# Editing a minibinder against a MarR family regulator

The target is a MarR family DNA-binding transcriptional regulator from Verrucomicrobiota, or possibly one domain of it.

Target sequence: MPGLRPSSATDRNLASLLAEVNRLARREFDRRVRHLDLTRAQWLFLFHLGRKPGATQSELAELLQMERISVSRQAGRLEKAGWIERRNHAADGRAYHLSLTRRAEKIFAKLETLAGELRADYLRGLPPPRRTALLDDLAHIKANLLRLQANGHHSLS

The site is mostly helical, combining an aromatic and aliphatic patch with several arginines and a short loop. The binder has 78 residues.

Starting sequence: PDEDDVAEAIEALAEAFDRLGIDVENPSEKELDKALKEFEKISKKNGVDFSKIPGFDVREVFRRNRKKIAEKINSYVF

Co-folded model of the target and the binder:
Amino acid sequence: MPGLRPSSATDRNLASLLAEVNRLARREFDRRVRHLDLTRAQWLFLFHLGRKPGATQSELAELLQMERISVSRQAGRLEKAGWIERRNHAADGRAYHLSLTRRAEKIFAKLETLAGELRADYLRGLPPPRRTALLDDLAHIKANLLRLQANGHHSLS
Amino acid sequence: PDEDDVAEAIEALAEAFDRLGIDVENPSEKELDKALKEFEKISKKNGVDFSKIPGFDVREVFRRNRKKIAEKINSYVF
């Protein structure tokens, strides 16, 4: 019967499908945010910071997949331009905590709306129980991969 | 130019090529010229003027970093 296939092909198809879904979603979101007249670097920074208010520059570097110094340079430019604020905790002089300005909160709200719309579009046709099951299964797979990564560090070191 | 200047240039180059839909591996000379103009627009909007960095040559950065630019196009998370 068409559509019935050996399980080994399913494993390879899963990795390829995940990569393709992510790539297509990123391209469509980039197209939708283009009218905000911000660079990718700018709106990614604001979007991740809005989702984690008070993040340190180190935390943002991890989220943005950027070098720590590159995040520091960009934070300085965004602060000067009035998009973010940096605050130093009185008891902790080692880290600045970053937050959006009111101006940037408006951009973040638009980004959140666009992200929700895109999510609704690409999930169309999946009933809510299937959406929940999908997220749970992906989280389970992620946990398995994290365990393999931890074990691999012990074996390789 | 230092490693941080190169890293910022790679990010802006990746955005430029992605916006224009130009293949990073084998752009025509006309396509490369378009991507480099877009790179300048993106860089200026980011507040970075690479023309003021001594020894910076965006064509050389592109030539040496094609793989990393392609990786950046396909790897960002939102």

Initially, acidic side chains in and just before binder helix 1 pair with target Arg27, Arg40, Arg73 and Arg77. Helix 2 lies against the target loop from Asp37 to Thr39, while the C-terminal tail reaches target Phe29 and Trp43.

All structures and outcomes here are computed, and none has been confirmed by experiment. Each variant edits the working design, the best binder so far, and is compared with it.

## Val24 to Gly, Ser75 to Tyr, Val77 to Leu

Predicted affinity falls. In the tail, Leu77 rests against target Gln65 and gives up Val77's backbone hydrogen bond to target His48, while Tyr75 makes only glancing contact. Binder position 24 stays off the interface, though glycine could loosen its loop.

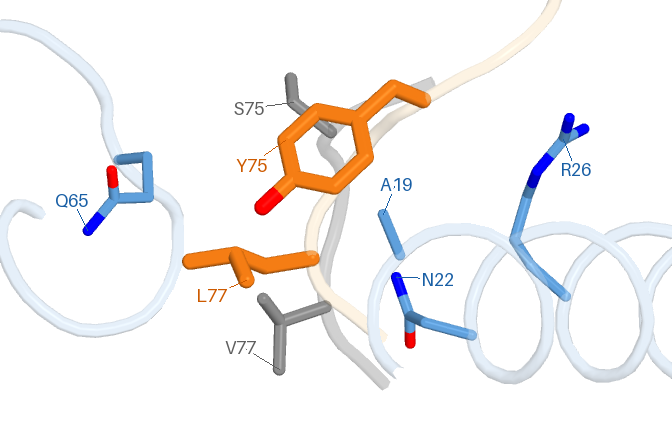
Val77 to Leu and Ser75 to Tyr near target Asn22, Arg26 and Gln65, with old side chains gray, new ones orange and target residues blue. Throughout, dashed lines are the polar contacts of just the one model drawn; the text follows the consensus of the predictions, so the two can differ.

## Glu11 to Tyr, Glu15 to Met

Computed binding goes down sharply, and no reliable complex emerges. In helix 1, Glu15 had lain against target Thr39 and hydrogen bonded to the backbone of target Arg40. Methionine is a poor substitute in that bond, although the bulk of Tyr11 may also matter.

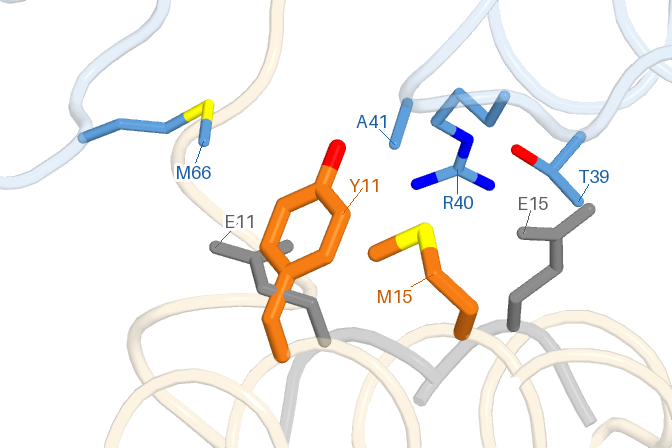
Glu15 to Met and Glu11 to Tyr beside target Thr39, Arg40 and Met66.

## Glu8 to Val, Ile73 to Glu, Asn74 to Asp

This variant is predicted to bind more tightly and becomes the working design. In the tail, Asp74 trades a backbone hydrogen bond to target Arg26 for a salt bridge with target Arg40 and packing that includes target Leu44. Val8 gives up two salt bridges, and Glu73 has no lasting partner.

The binder also shifts, bringing its Asp4 and Ser75 into hydrogen bonds with target Ser70 and His48, respectively. The gain cannot be assigned to one edit.

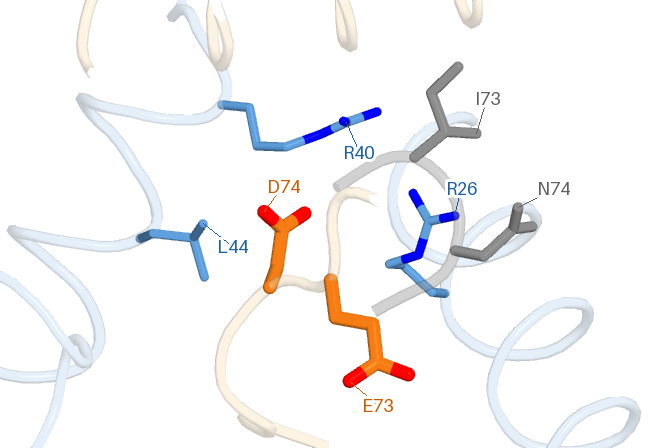
Asn74 to Asp and Ile73 to Glu near target Arg26, Arg40 and Leu44, with the old binder overlaid on the new pose.

## Glu15 to Ala, Arg19 to His, Asp74 to Leu

Predicted affinity falls steeply, leaving the binder's placement uncertain. Alanine cannot make Glu15's hydrogen bond, nor leucine Asp74's salt bridge, so the variant probably suffers from losing two polar links to target Arg40. Binder Arg19 had only grazed the target loop.

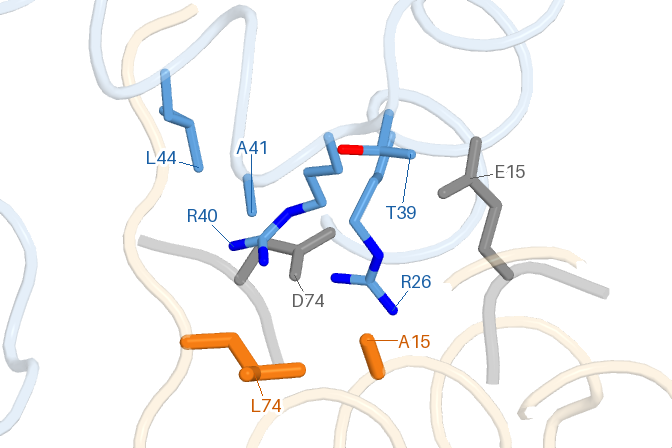
Asp74 to Leu and Glu15 to Ala with target Thr39, Arg40 and Leu44.

## Arg19 to Val, Phe78 to Tyr

The result is expected to be a weaker binder. Terminal Tyr78 keeps phenylalanine's packing partners and adds hydrogen bonds to target Arg26 and Tyr122, while Val19 remains peripheral. These contacts do not explain the loss, though a hydroxyl may be costly in a largely nonpolar pocket.

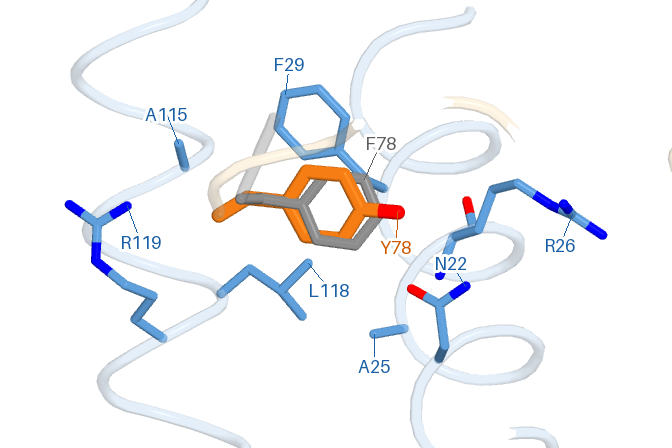
Phe78 to Tyr among target Ala25, Arg26, Phe29 and Leu118.

## Ile42 to Lys, Phe78 to Gly

Computed binding goes far down, with no dependable pose. Glycine removes the ring that sat against target Ala25, Arg26, Phe29 and Leu118. In helix 2, lysine puts a charge where Ile42 met target Thr39. Either could be damaging.

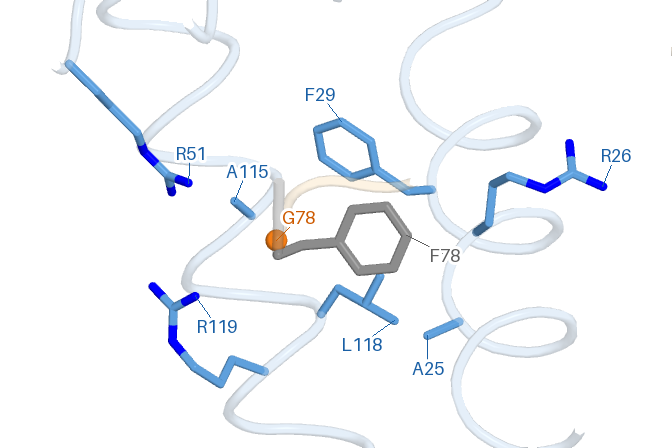
Phe78 to Gly beside target Ala25, Phe29 and Leu118.

## Asn46 to Asp, Val77 to Pro

Predicted affinity rises, and both edits are carried forward. Val77 had touched target Phe47, His48 and Arg51. Pro77 nestles among target Phe29, Trp43, Phe47 and Ala115, with a backbone hydrogen bond to target Arg119. Its rigid, nonpolar ring plausibly shapes the tail to this aromatic surface, although binder Asp74 loses its salt bridge.

In helix 2, Asp46 keeps asparagine's bonds to target Thr39 and Arg77, and its charge may suit the basic surroundings.

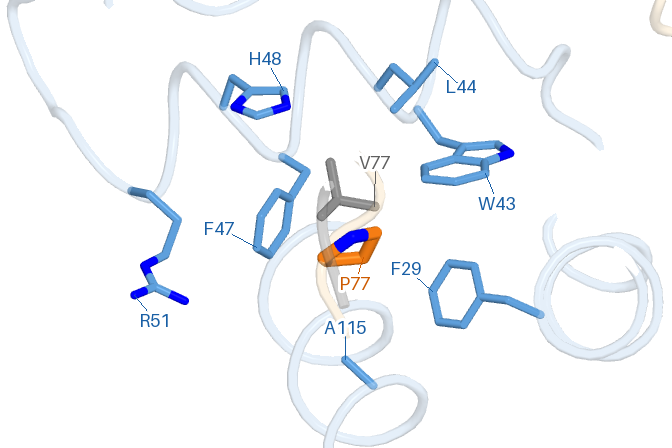
Val77 to Pro among target Phe29, Trp43, Phe47 and Ala115.

## Glu40 to Ala, Asp46 to Asn, Glu73 to Ile

This combination is predicted to bind more weakly. Contacts at the edited positions are unchanged, but the binder shifts, separating its Asp2 from target Arg73 and its Asp4 from target Ser70 as other salt bridges form. Removing three negative charges may reduce attraction to this arginine-rich site.

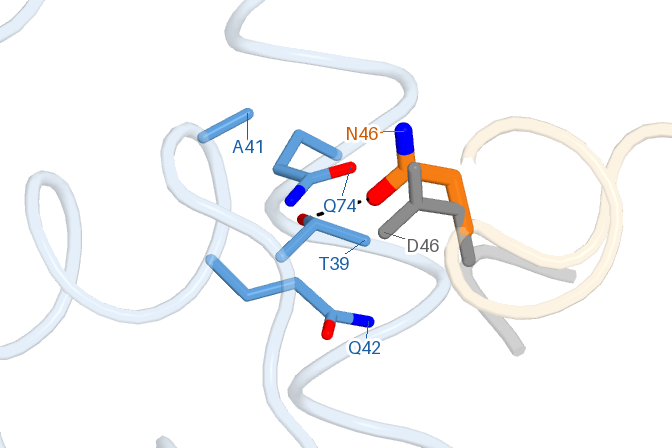
Asp46 to Asn near target Thr39, Gln42 and Gln74.

## Lys45 to Phe, Pro77 to Asn

A large fall in predicted affinity follows, and the complex cannot be modelled with confidence. Phenylalanine cannot replace the salt bridge from helix 2's Lys45 to target Asp37. Asparagine puts a more flexible, polar residue where proline met the aromatic patch.

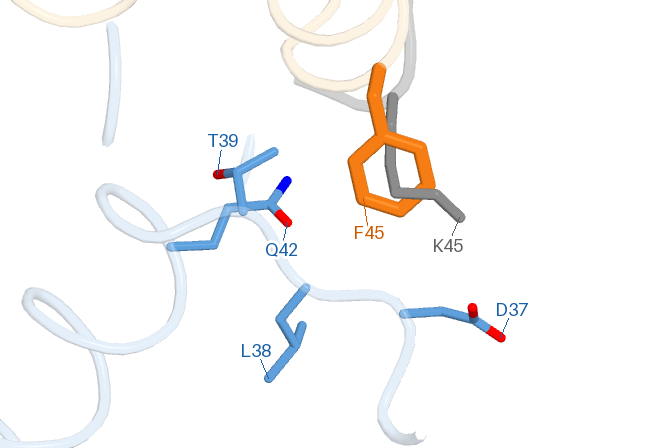
Lys45 to Phe beside target Asp37, Thr39 and Gln42.

## Ile42 to Leu, Lys72 to Trp, Tyr76 to Asp

The variant is expected to be a much weaker binder. Tyr76 had packed against target Phe29 and Trp43 and hydrogen bonded to target Asp30 and Arg40, whereas Asp76 retains only contact with target Arg26. Neighbouring Pro77 loses part of its grip, and Trp72 lacks lysine's backbone hydrogen bond. Since Leu42 still meets target Thr39, the tail is the likelier cause.

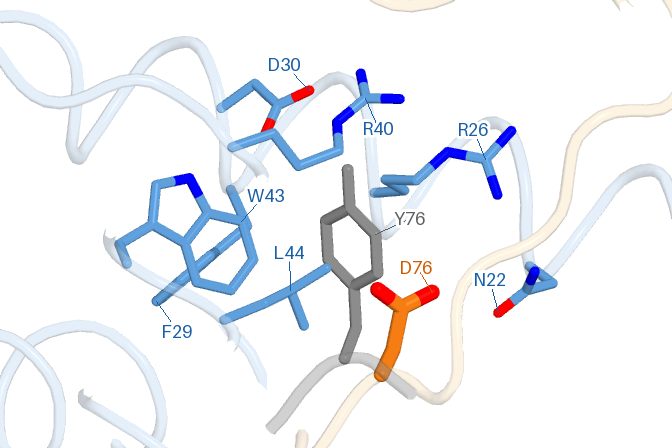
Tyr76 to Asp among target Arg26, Phe29, Asp30 and Trp43.

## Lys45 to Tyr, Val48 to Glu, Ser75 to Val

Computed binding goes down a long way. Glu48, in the loop after helix 2, gains salt bridges to target Arg73 and Arg77, and Val75 adds packing against target His48 and Gln65. These apparently cannot offset the losses, which include Lys45's pairing with target Asp37 and binder Asp2's with target Arg73.

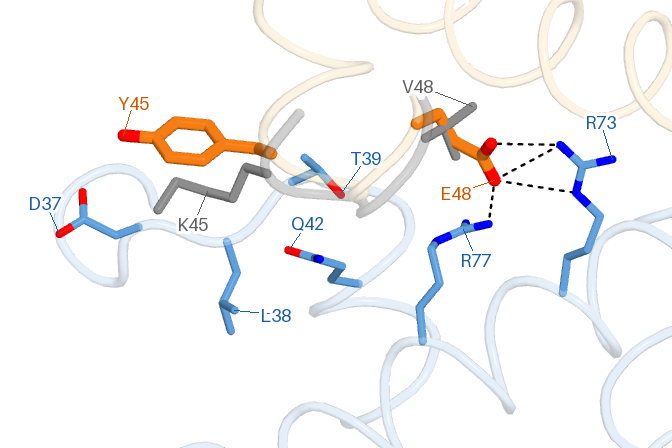
Lys45 to Tyr and Val48 to Glu with target Asp37, Arg73 and Arg77.

## Glu15 to Thr, Asp18 to Tyr, Phe78 to Tyr

Predicted affinity drops heavily, and no trustworthy pose remains. Threonine is probably too short for Glu15's hydrogen bond, and Tyr18 removes helix 1's salt bridge to target Arg40. Tyr78 was compatible with a defined complex earlier, which points toward the helix edits.

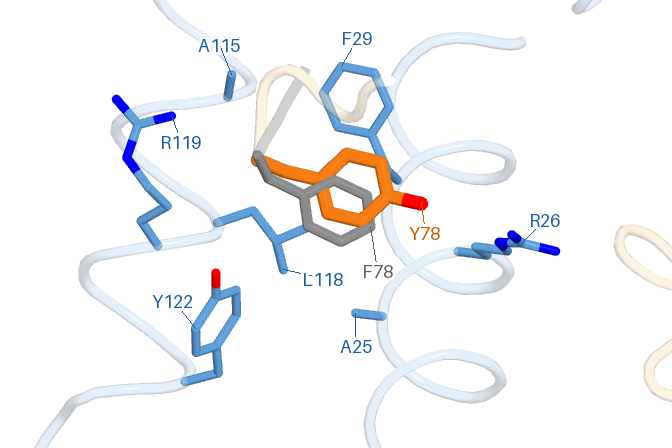
Phe78 to Tyr near target Phe29, Leu118 and Tyr122.

## Asp18 to Trp, Val48 to Tyr

The pair is predicted to bind far more weakly. Trp18 spreads over target Arg23, Arg26 and Arg27 and replaces a repulsion from target Asp30 with a hydrogen bond, but forfeits the salt bridge to target Arg40. Tyr48 touches target Arg77 as valine did. The lost charge may matter, though the contacts hardly explain so large a fall.

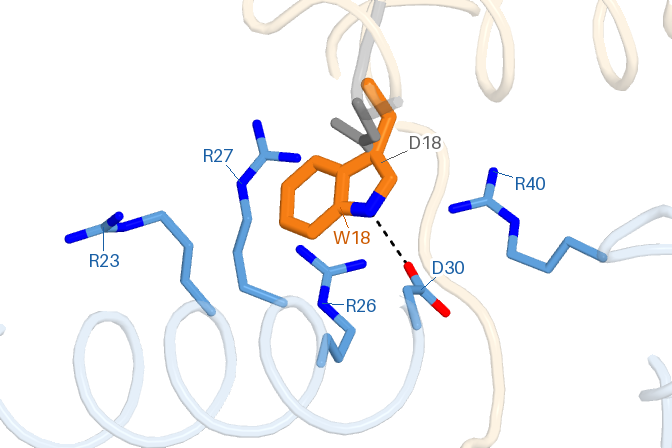
Asp18 to Trp beside target Arg23, Arg27, Asp30 and Arg40.

## Ile42 to Asn, Asp46 to Asn, Asp74 to Glu

Here computed binding goes down greatly. Target Thr39 loses most of its partners: Asn42 only brushes it, Asn46 bonds to target Gln74 instead, and binder Glu15 no longer packs against it. Glu74 keeps contact with target Leu44 and adds target Arg40. Asn46 held that threonine in earlier designs, so losing the nonpolar Ile42 is a plausible cause.

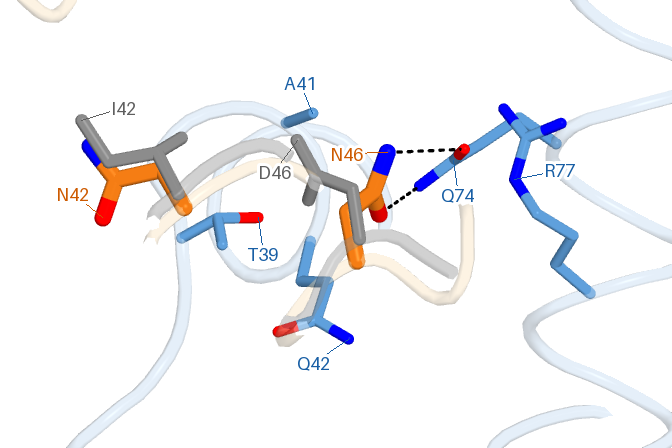
Asp46 to Asn and Ile42 to Asn around target Thr39, Gln74 and Arg77.

## Lys45 to Arg, Gly47 to Gln, Phe78 to Ile

A weaker binder is expected. Arg45 preserves lysine's contacts, and Gln47 stays at the edge of the site. The smaller Ile78 no longer reaches target Arg26, Leu118 or Tyr122, and binder Pro77 slips off target Phe29 and Trp43, suggesting that the terminal ring helps seat the tail.

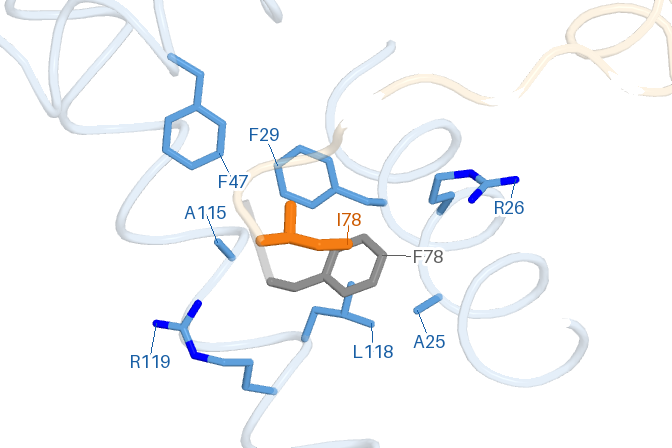
Phe78 to Ile among target Ala25, Phe29, Ala115 and Leu118.

## Tyr76 to Met, Pro77 to Asp

With these tail edits, predicted affinity falls. Met76 still covers the aromatic patch but lacks tyrosine's hydrogen bonds. Asp77 leaves the patch for a salt bridge with target Arg51, apparently a poor exchange for proline's packing.

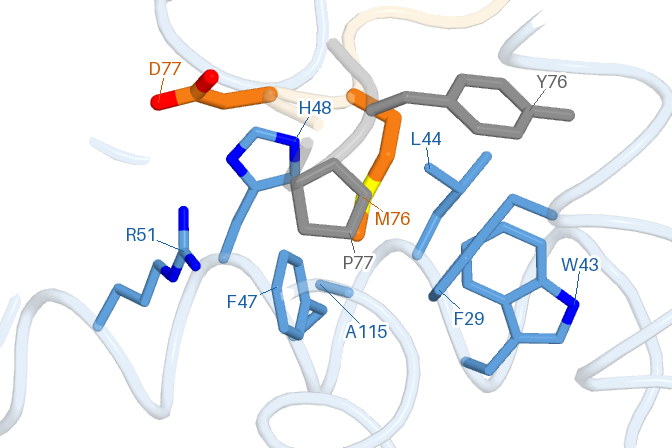
Tyr76 to Met and Pro77 to Asp near target Phe29, Trp43, Phe47 and Arg51.

## Glu15 to Ile, Asp18 to Val, Lys45 to Tyr

Computed binding goes down severely, and the binder finds no convincing position. The original charged side chains engaged target Arg40 and Asp37. Their uncharged replacements cannot reproduce those bonds, which suggests that this region needs matched polar partners.

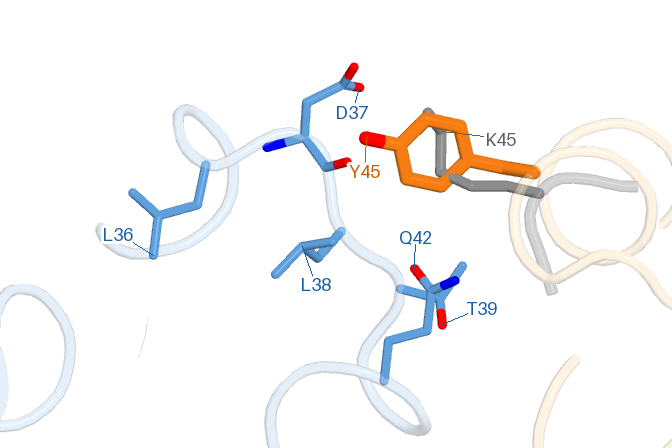
Lys45 to Tyr near target Asp37, Thr39 and Gln42, with the variant overlaid on the earlier pose.

## Asp2 to Gln, Glu15 to Asp, Asp46 to Tyr

This variant is predicted to bind much more weakly, with its pose unresolved. Asp15 keeps the charge but may fall short of the target Arg40 backbone. Gln2 cannot form a salt bridge to target Arg73, and Tyr46 may crowd target Thr39, so side-chain length is only one candidate.

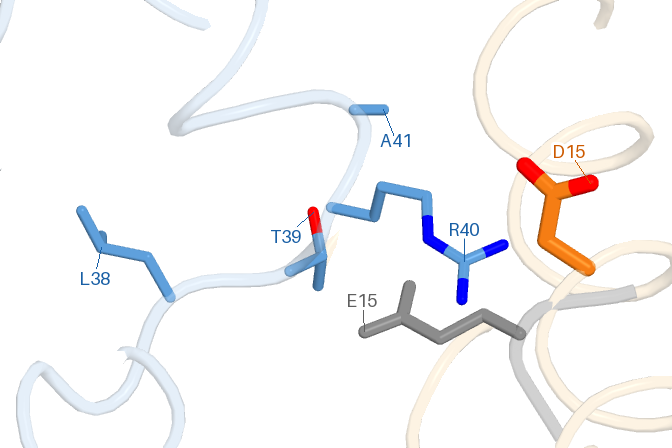
Glu15 to Asp beside target Thr39 and Arg40, with the variant placed on the earlier pose.

## Lys45 to Asn, Tyr76 to Arg

Predicted affinity falls sharply, without a credible complex. Asn45 lacks the charge to pair with target Asp37. Arg76 replaces a well-packed aromatic ring with a positive charge near target Arg26 and Arg40, where repulsion is likely.

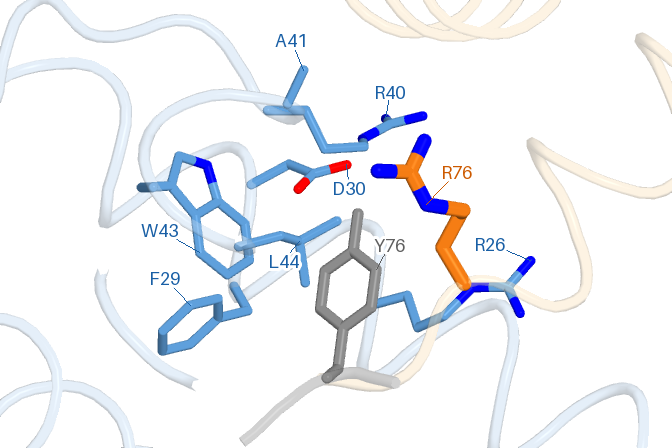
Tyr76 to Arg near target Arg26, Asp30, Arg40 and Trp43, with the variant superimposed on the earlier pose.

## The final design and what the predictions favor

The best design carries Glu8 to Val, Asn46 to Asp, Ile73 to Glu, Asn74 to Asp and Val77 to Pro. Its interface is modelled confidently, and it is predicted to bind more tightly than the start.

Final sequence: PDEDDVAVAIEALAEAFDRLGIDVENPSEKELDKALKEFEKISKKDGVDFSKIPGFDVREVFRRNRKKIAEKEDSYPF

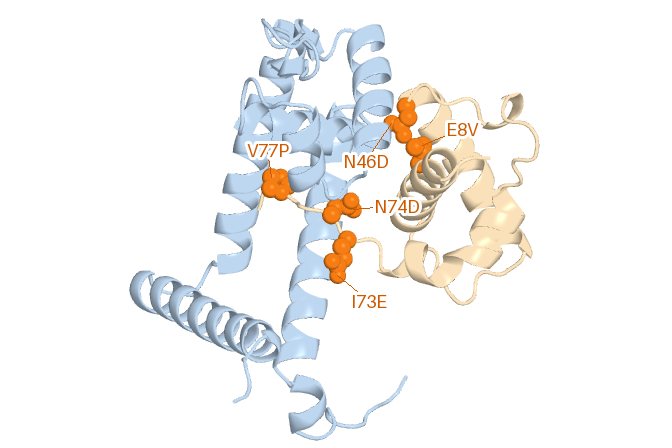
The final complex, with the target pale blue, the binder pale orange and side chains that differ from the start as orange spheres.

Every variant combines edits, so preferences at single positions are inferences. In the tail, the predictions favor three consecutive rings around target Phe29: Tyr76 for packing and hydrogen bonds, Pro77 for a rigid nonpolar fit, and Phe78 for the pocket by target Leu118.

Around the target loop, they favor a long acid at binder position 15, an aliphatic residue at 42 and a small hydrogen bond acceptor at 46, all meeting target Thr39. They also favor a positive charge at 45 for target Asp37, and acids at 2, 4 and 18 for target Arg73 and Arg40.

The predictions argue against replacing these charged residues with hydrophobic ones, and against swapping the tail's rings for charged or more flexible residues. Extra salt bridges or bulk do not reliably raise computed binding when existing contacts are lost in exchange.